# Substitutions in a nanobody directed at a transcriptional antiterminator

The target was a transcriptional antiterminator from a BD1-7 clade bacterium, possibly a single domain of it.

Target sequence: MVSCQLYDYIEIACLYRIPVDLTLVSDALVEGIAVDTCIELGAEFMVLDHLELAKASDEPQRLKIDISTIKIMAARVKNPHFDQVNFIEET

Starting nanobody, numbered sequentially like the target: QVQLQESGGGLVQAGGSLRLSCVASGRSVSKLMMVWFRQAPGKERKFVAAIVDTTTSYAESVKGRFTISRDNAKNTVHLQMNSLKPEDTAVYYCHSYDLRLGRDYWGKGTQVTVSS

The two are predicted to dock like this:
Amino acid sequence: MVSCQLYDYIEIACLYRIPVDLTLVSDALVEGIAVDTCIELGAEFMVLDHLELAKASDEPQRLKIDISTIKIMAARVKNPHFDQVNFIEET
Amino acid sequence: QVQLQESGGGLVQAGGSLRLSCVASGRSVSKLMMVWFRQAPGKERKFVAAIVDTTTSYAESVKGRFTISRDNAKNTVHLQMNSLKPEDTAVYYCHSYDLRLGRDYWGKGTQVTVSS
């Protein structure tokens, strides 16, 4: 479950188009520029622009990452808002 | 380190189906972003489909016709291609980028030819 405070960091990343690395609950890593959020079929998604895939397709390639699957979001550039945000508490 | 091997290509009539496989070694596909690209002769390599964790993404030109999936037990990623068209003719490449090591991994490709 994602708290309102953690969701605010996602919105900040999207507002300022911060490049991020996401660590997912599977330990998979995915990178991209945060650009938007959306709701599909009742689930909330973070939308990333994936620059390497975009170059390889000559079209924007946006990855929709289910916010509930994000474990860690880390900024790829220094910024005044965050360095790393942990989304899932481990008990 | 990671090695990728594609299979399943061939010649098929328009409207037909093919299933491509990409077997990985060296790392678990469950921890990688696995991507299919294709390249028609004389064209740039184009994105087809990607899978990472529970997320899949598709190029608009294949959406609804192609399905990417993962078999973690066999460390394999599949591309089910239905309703094939002549414009799907290309060499299909399996790819992964290891963000931790900063390395690209590419298979050698498998030819798909769709006749009209």

All structures, and every judgement of whether binding rose, fell or held steady, came from computation rather than measurement.

## Nonpolar side chains of CDR1 and CDR3

The substitution Met33→Pro, in the binder's CDR1, produced a large predicted loss. Methionine had rested against the target's His50, Leu53 and Leu63, whereas the proline variant could not be placed with confidence. Proline lacks methionine's reach and restricts the backbone, and either could have disrupted this largely nonpolar contact. The starting design remained the incumbent.

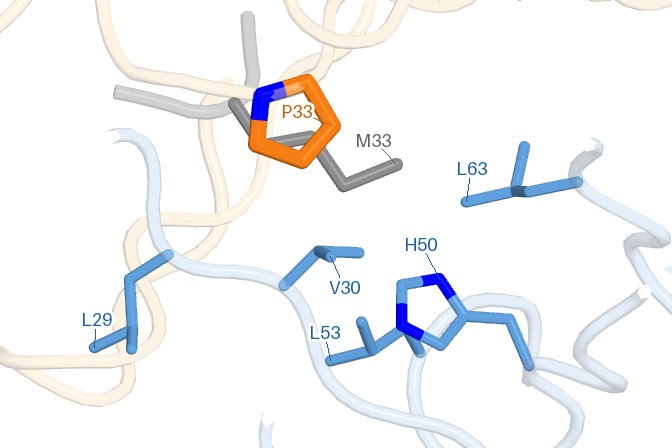
Met33→Pro is shown with the target's His50, Leu53 and Leu63, with the old side chain gray, the new one orange and target residues blue. Dashes in these pictures mark polar contacts in a single prediction; the description keeps to bonds found in a majority of the models.

Leu99→Pro, in CDR3, also left the nanobody less likely to bind, by the model, though the drop was smaller. Leucine had lain along the target's strand at Leu29, Val30 and Glu31. No reliable pose emerged with proline, which probably covered that strand poorly or bent the loop. The variant was discarded.

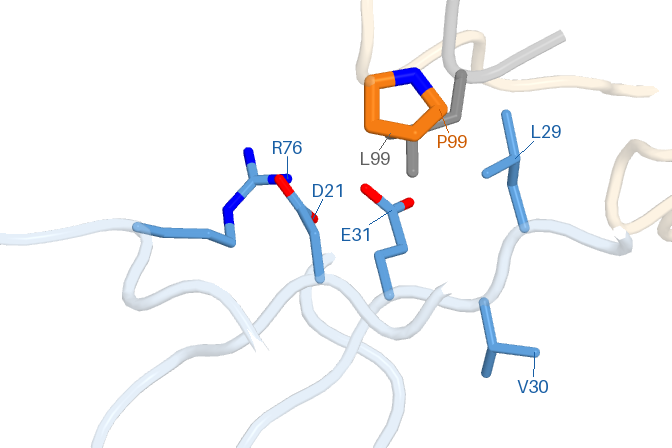
Leu99→Pro is shown beside the target's Leu29, Val30 and Glu31.

## CDR2 and its neighbouring loops

Thr55→Ser + Ser57→Thr, both in CDR2, brought a predicted gain and became the incumbent. The binder's Thr55 had touched the target's Lys64 and Ile65 and hydrogen-bonded to the Lys64 backbone; serine kept the Ile65 contact but bonded to the Asp66 backbone. At binder position 57, serine had only grazed the strand, while threonine packed against the target's Leu63 and took over the Lys64 bond. The binder's Phe47 lost a backbone hydrogen bond to the target's Ala56. The added methyl group at 57 plausibly helped, but neither substitution was tested alone.

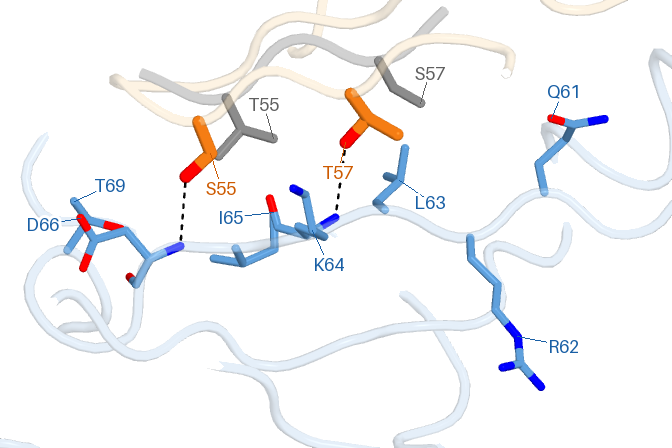
Thr55→Ser + Ser57→Thr is shown along the target's Leu63, Lys64, Ile65 and Asp66.

With Ala50→Ile + Asp53→Glu, again in CDR2, the model judged binding far less likely, and the incumbent stood. Isoleucine pressed on the target's Leu63, which alanine had scarcely reached. Glutamate preserved aspartate's contacts with the target's Leu24, Ser26 and Thr69 and added Val25. The binder's Met33, however, lost contact with the target's Leu53 and Leu63, suggesting that added bulk had displaced existing packing.

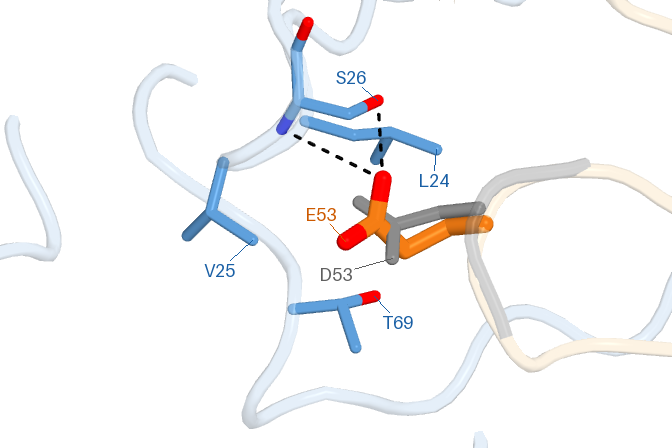
Asp53→Glu is shown among the target's Leu24, Val25, Ser26 and Thr69.

Val52→Pro + Thr57→Ser was rejected with a large predicted loss. In the incumbent's CDR2, valine touched the target's Leu24, and threonine engaged Leu63 and the Lys64 backbone. The variant's position on the target was uncertain. Proline may have distorted the loop, although the loss of threonine's methyl group could also have contributed.

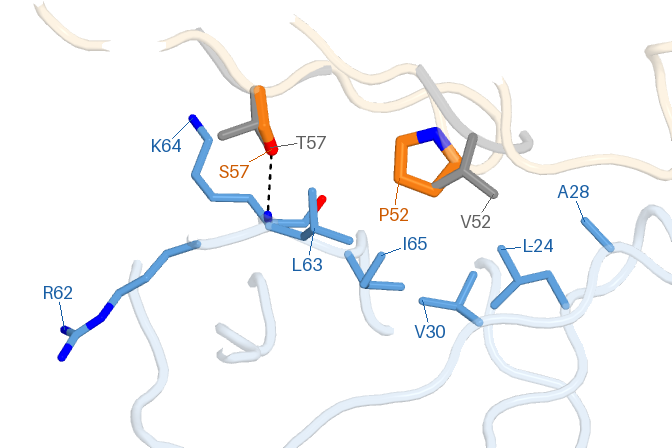
Val52→Pro + Thr57→Ser is shown with the target's Leu24, Leu63 and Lys64.

Lys31→Asn + His95→Ser left predicted binding essentially unchanged and was not adopted. In CDR1, asparagine settled against the target's Asp27, where lysine had only skimmed the surface. In CDR3, serine gave up histidine's faint contact with the target's Leu53. The binder's Arg100 gained a hydrogen bond to the target's Asp27 backbone while its Ser30 lost one to Ser26, so these small changes may have cancelled.

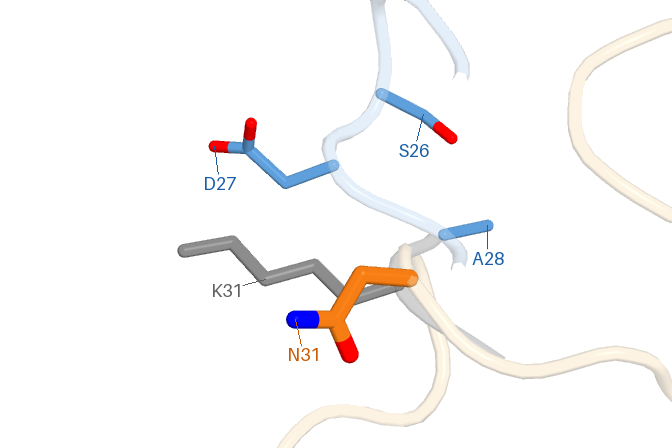
Lys31→Asn is shown near the target's Ser26, Asp27 and Ala28.

Ser55→Arg made the nanobody much less likely to bind, by the model, and was dropped. Serine had sat against the target's Ile65 and bonded to the Asp66 backbone, but the arginine variant yielded no dependable pose. A long, charged side chain probably could not fit so close to the strand, despite the nearby aspartate.

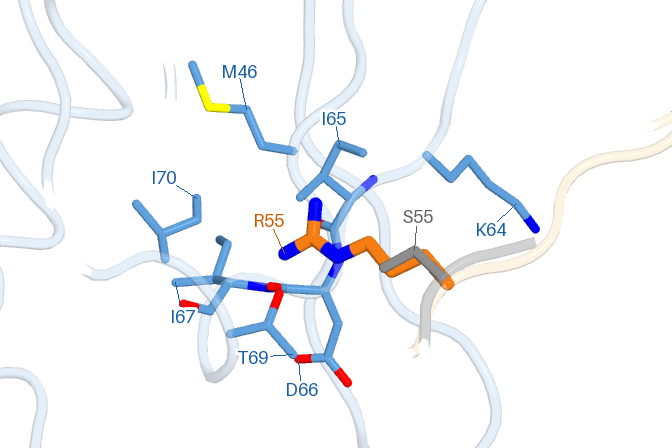
Ser55→Arg, laid onto the earlier design's pose, is shown with the target's Lys64, Ile65 and Asp66.

Ala50→Tyr + Leu99→Tyr incurred a large predicted loss, leaving the incumbent in place. The binder's Tyr50 packed on the target's Leu63 and bonded to the Lys64 backbone, while Tyr99 retained leucine's contacts with the target's Asp21, Leu29 and Glu31. The binder's Thr57, though, no longer packed on Leu63. As with isoleucine, a larger residue at 50 may have crowded out a neighbour, but the tyrosines' effects could not be separated.

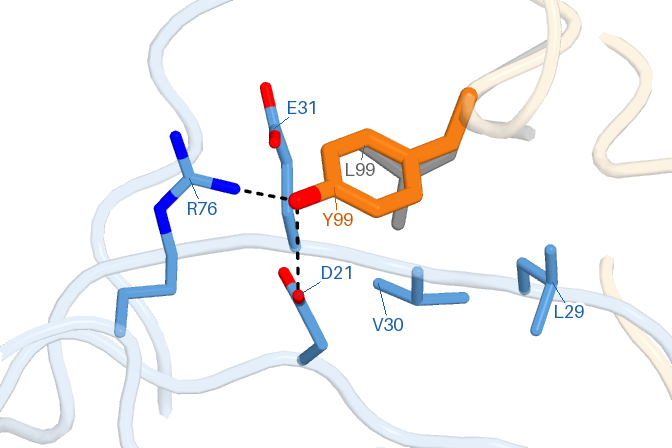
Leu99→Tyr is shown against the target's Asp21, Leu29 and Glu31.

## CDR3 and the CDR1–CDR2 surface

Gly102→Asp, in CDR3, made no appreciable difference to predicted binding and was not retained. Glycine had no stable partner, and aspartate brought a negative charge near the target's Glu52. Any repulsion appeared to cost little, perhaps because water screened it at the edge of the interface.

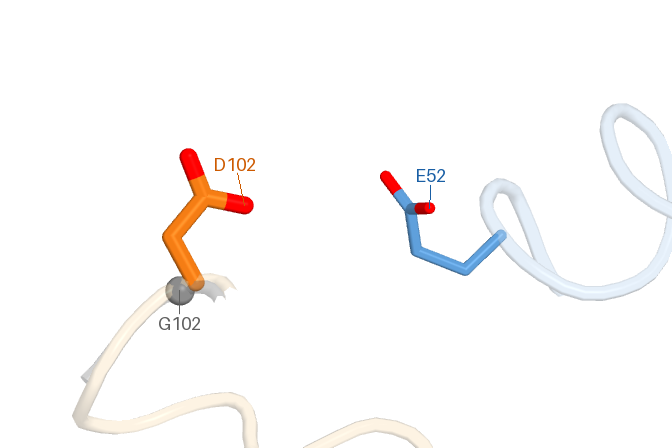
Gly102→Asp is shown near the target's Glu52.

For Met33→Pro + Tyr97→Arg, the predicted loss was large, and the variant was set aside. The binder's Met33 had covered the target's His50, Leu53 and Leu63, and Tyr97 in CDR3 had leaned on the target's Glu52. Arginine might have paired with that glutamate, but no trustworthy pose was obtained. The earlier result for Met33→Pro suggested that proline alone could account for the loss.

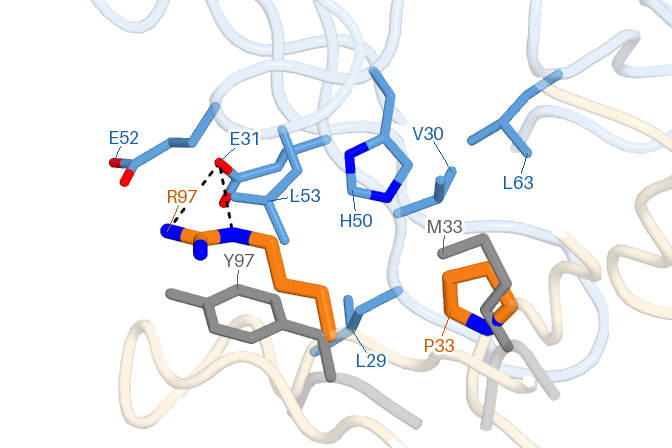
Met33→Pro + Tyr97→Arg is shown with the target's His50, Glu52, Leu53 and Leu63.

Ser55→Ala was more likely to bind, by the model, and replaced the incumbent. Alanine surrendered serine's packing on the target's Ile65 and its bond to the Asp66 backbone, and only brushed Leu63, Lys64 and Ile65. Meanwhile the binder's framework residue Phe47 regained its backbone bond to the target's Ala56 and packed on Ala56 and Ser57, although the binder's Phe37 lost contact with the target's Leu53. The smaller side chain may have let the nanobody seat itself better overall.

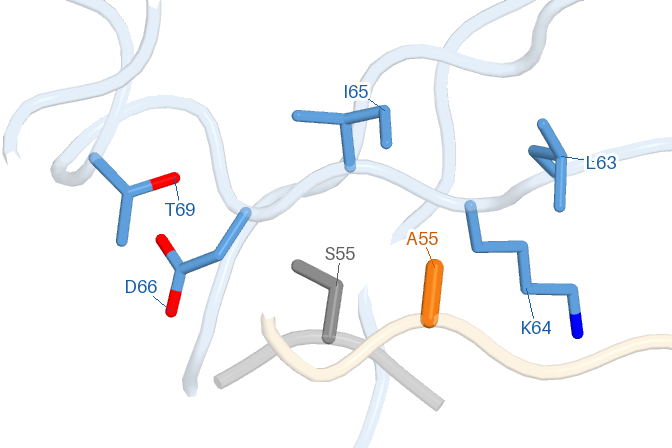
Ser55→Ala is shown beside the target's Leu63, Lys64, Ile65 and Asp66.

Ser30→Asn + Asp53→Arg caused a steep predicted loss and was not kept. The binder's Ser30, in CDR1, had lain only lightly against the target's Ser26 and Ala28, whereas its Asp53 packed on Leu24 and hydrogen-bonded to Ser26. The model could not settle on a pose. Arginine's greater length and reversed charge made it the likelier cause, though this was not isolated.

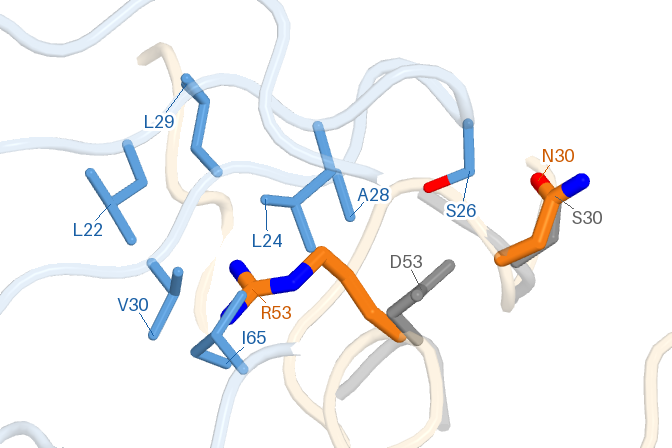
Ser30→Asn + Asp53→Arg, laid onto the earlier design's pose, is shown with the target's Leu24, Ser26 and Ala28.

Leu99→Met + Arg100→Leu was about as likely to bind as the incumbent, by the model, and did not displace it. Methionine kept leucine's contacts with the target's Leu29 and Glu31 and added Val30. Leucine at binder position 100 rested on Leu29 as arginine had. This part of CDR3 seemed to rely more on aliphatic packing than on charge.

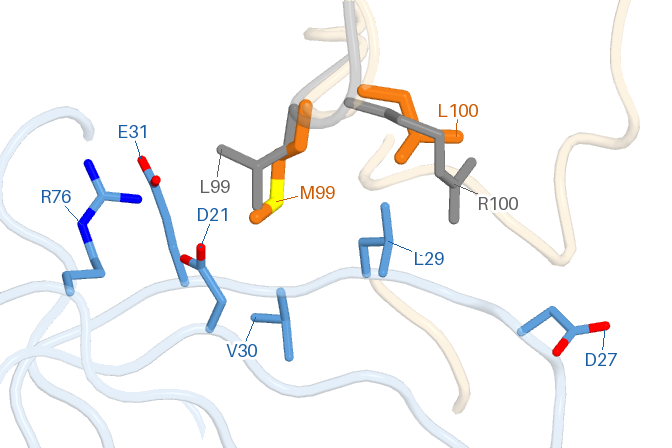
Leu99→Met + Arg100→Leu is shown along the target's Leu29, Val30 and Glu31.

A predicted loss followed Ser30→Gly + Asp53→Asn, so the incumbent was retained. Glycine stayed in marginal contact with the target's Ser26 and Ala28. Asparagine still packed on the target's Leu24, but its hydrogen bond went to Thr69 instead of Ser26. Losing the charged acceptor for Ser26 may have mattered, as may the flexibility that glycine added to CDR1.

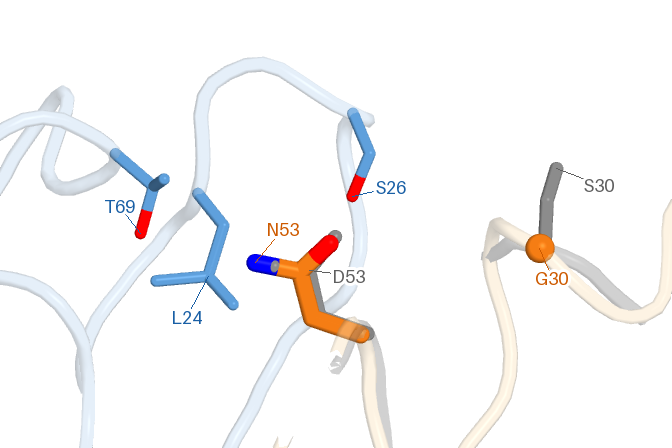
Ser30→Gly + Asp53→Asn is shown with the target's Leu24, Ser26 and Thr69.

Val52→Tyr + Leu99→Arg was far less likely to bind, by the model, and was abandoned. The binder's Val52 had nestled against the target's Val30 and Leu63, and its Leu99 against Leu29 and Glu31. With the variant's placement unresolved, the cause remained open: tyrosine may have been too bulky, or arginine too polar for the leucine's site.

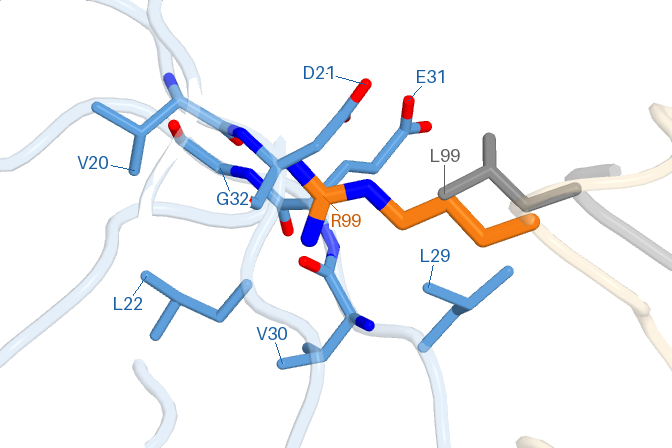
Leu99→Arg, laid onto the earlier design's pose, is shown with the target's Leu29, Val30 and Glu31.

## The rim of the interface and CDR2

Ala59→Ile + Gly102→Arg yielded a predicted gain and was carried forward as the incumbent. At the end of CDR2, isoleucine packed against the target's Glu59, which alanine had hardly reached. In CDR3, arginine came near the target's like-charged Arg76, where glycine had made no lasting contact. The binder's Val35 lost its contact with the target's Leu53, and its Tyr58 lost a backbone bond to Gln61. The new isoleucine packing offered the readier explanation, but neither substitution was examined separately.

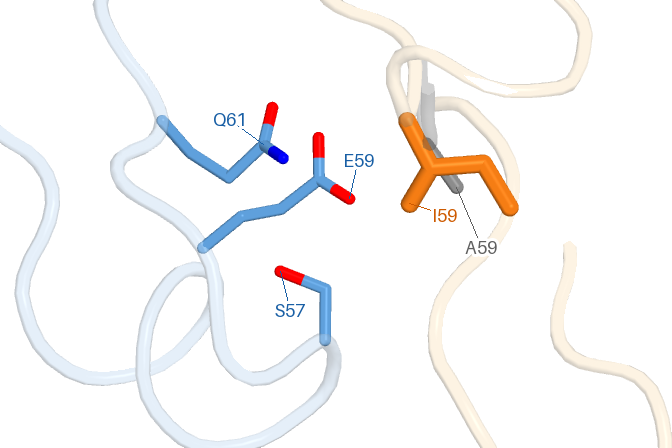
Ala59→Ile is shown with the target's Ser57, Glu59 and Gln61.

Tyr97→Arg on its own was neutral in the predictions and was not taken up. In this background, neither tyrosine nor arginine held a steady contact with the target. The positive charge evidently found no lasting partner in the target's nearby glutamates.

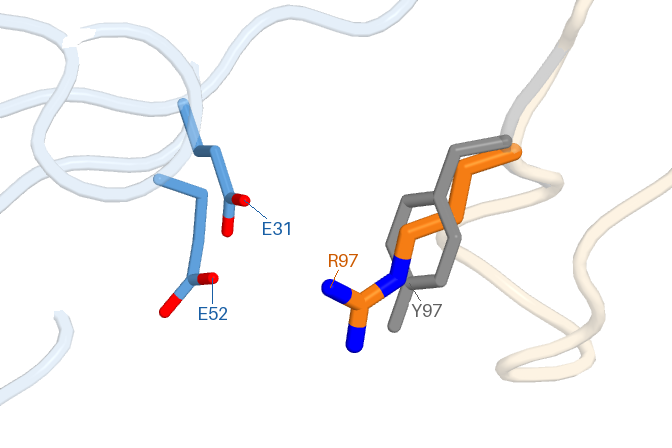
Tyr97→Arg is shown near the target's Glu31 and Glu52.

Ala55→Ser + Tyr97→Arg registered a predicted loss, and the incumbent held. Serine formed a hydrogen bond to the target's Lys64 backbone, replacing alanine's light touch on the strand, while arginine only grazed the target's Glu52. Because Tyr97→Arg had been neutral alone, serine was the probable cause.

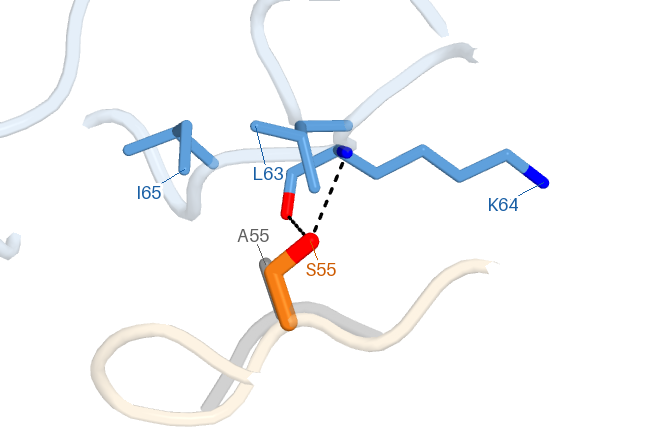
Ala55→Ser is shown beside the target's Leu63, Lys64 and Ile65.

Ala55→Ser by itself was likewise less likely to bind, by the model, and was rejected. Serine bonded to the target's Lys64 backbone and packed on Leu63, both of which alanine had merely skirted. These added contacts did not explain the loss. The bond may have failed to repay the cost of stripping water from the hydroxyl group.

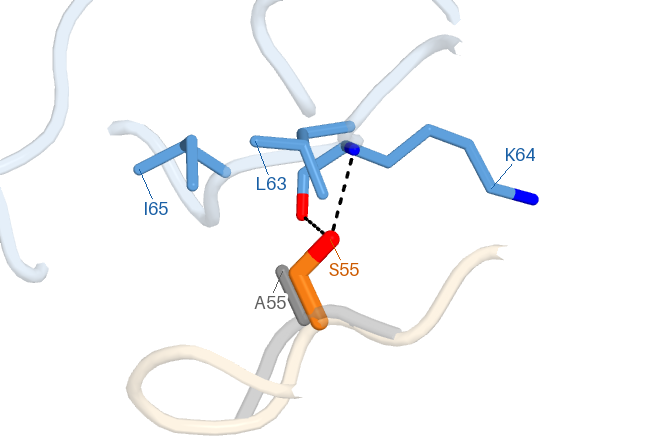
Ala55→Ser is shown with the target's strand residues Leu63, Lys64 and Ile65.

## What the target asks of a binder

The best design carried Thr55→Ala + Ser57→Thr + Ala59→Ile + Gly102→Arg. By the model, it was far more likely to bind than the starting nanobody, and its interface was predicted with confidence.

Final sequence: QVQLQESGGGLVQAGGSLRLSCVASGRSVSKLMMVWFRQAPGKERKFVAAIVDTATTYIESVKGRFTISRDNAKNTVHLQMNSLKPEDTAVYYCHSYDLRLRRDYWGKGTQVTVSS

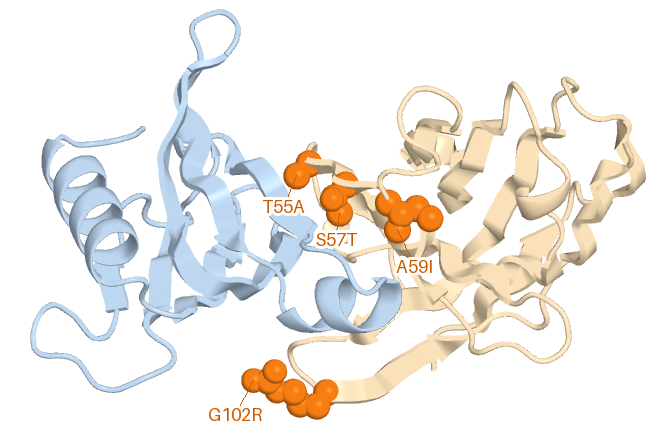
The final complex is shown with the target pale blue, the binder pale orange and the side chains that differ from the start as orange spheres.

The predictions favoured aliphatic cover for the target's nonpolar surface. The binder's Met33 lay on the target's His50, Leu53 and Leu63, its Val52 on Val30 and Leu63, and its Leu99 on Leu29, Val30 and Glu31, where methionine also appeared acceptable. The framework contributed through contacts that were never directly varied: the binder's Phe37 and Phe47 met the target's Ala56, and its Lys46 formed a salt bridge with the target's Asp58.

In CDR2, the favoured design had a short, acidic residue at 53 to bond with the target's Ser26, and a small, nonpolar one at 55, where alanine outperformed serine in both backgrounds. Threonine at 57 packed on the target's Leu63 and bonded to Gln61 and the Arg62 backbone, while isoleucine at 59 rested on the target's Glu59. Only the preference at 55 was established by single substitutions. Binder positions 31, 95, 97, 100 and 102 appeared tolerant of the changes tried.

The predictions argued against proline at binder positions 33 and 99 and arginine at 55. Less certainly, since the evidence came from paired substitutions, they disfavoured bulk at 50, proline or tyrosine at 52, replacement of Asp53, and tyrosine or arginine at 99. Above all, they favoured side chains that fitted without disturbing their neighbours over ones that simply added contacts.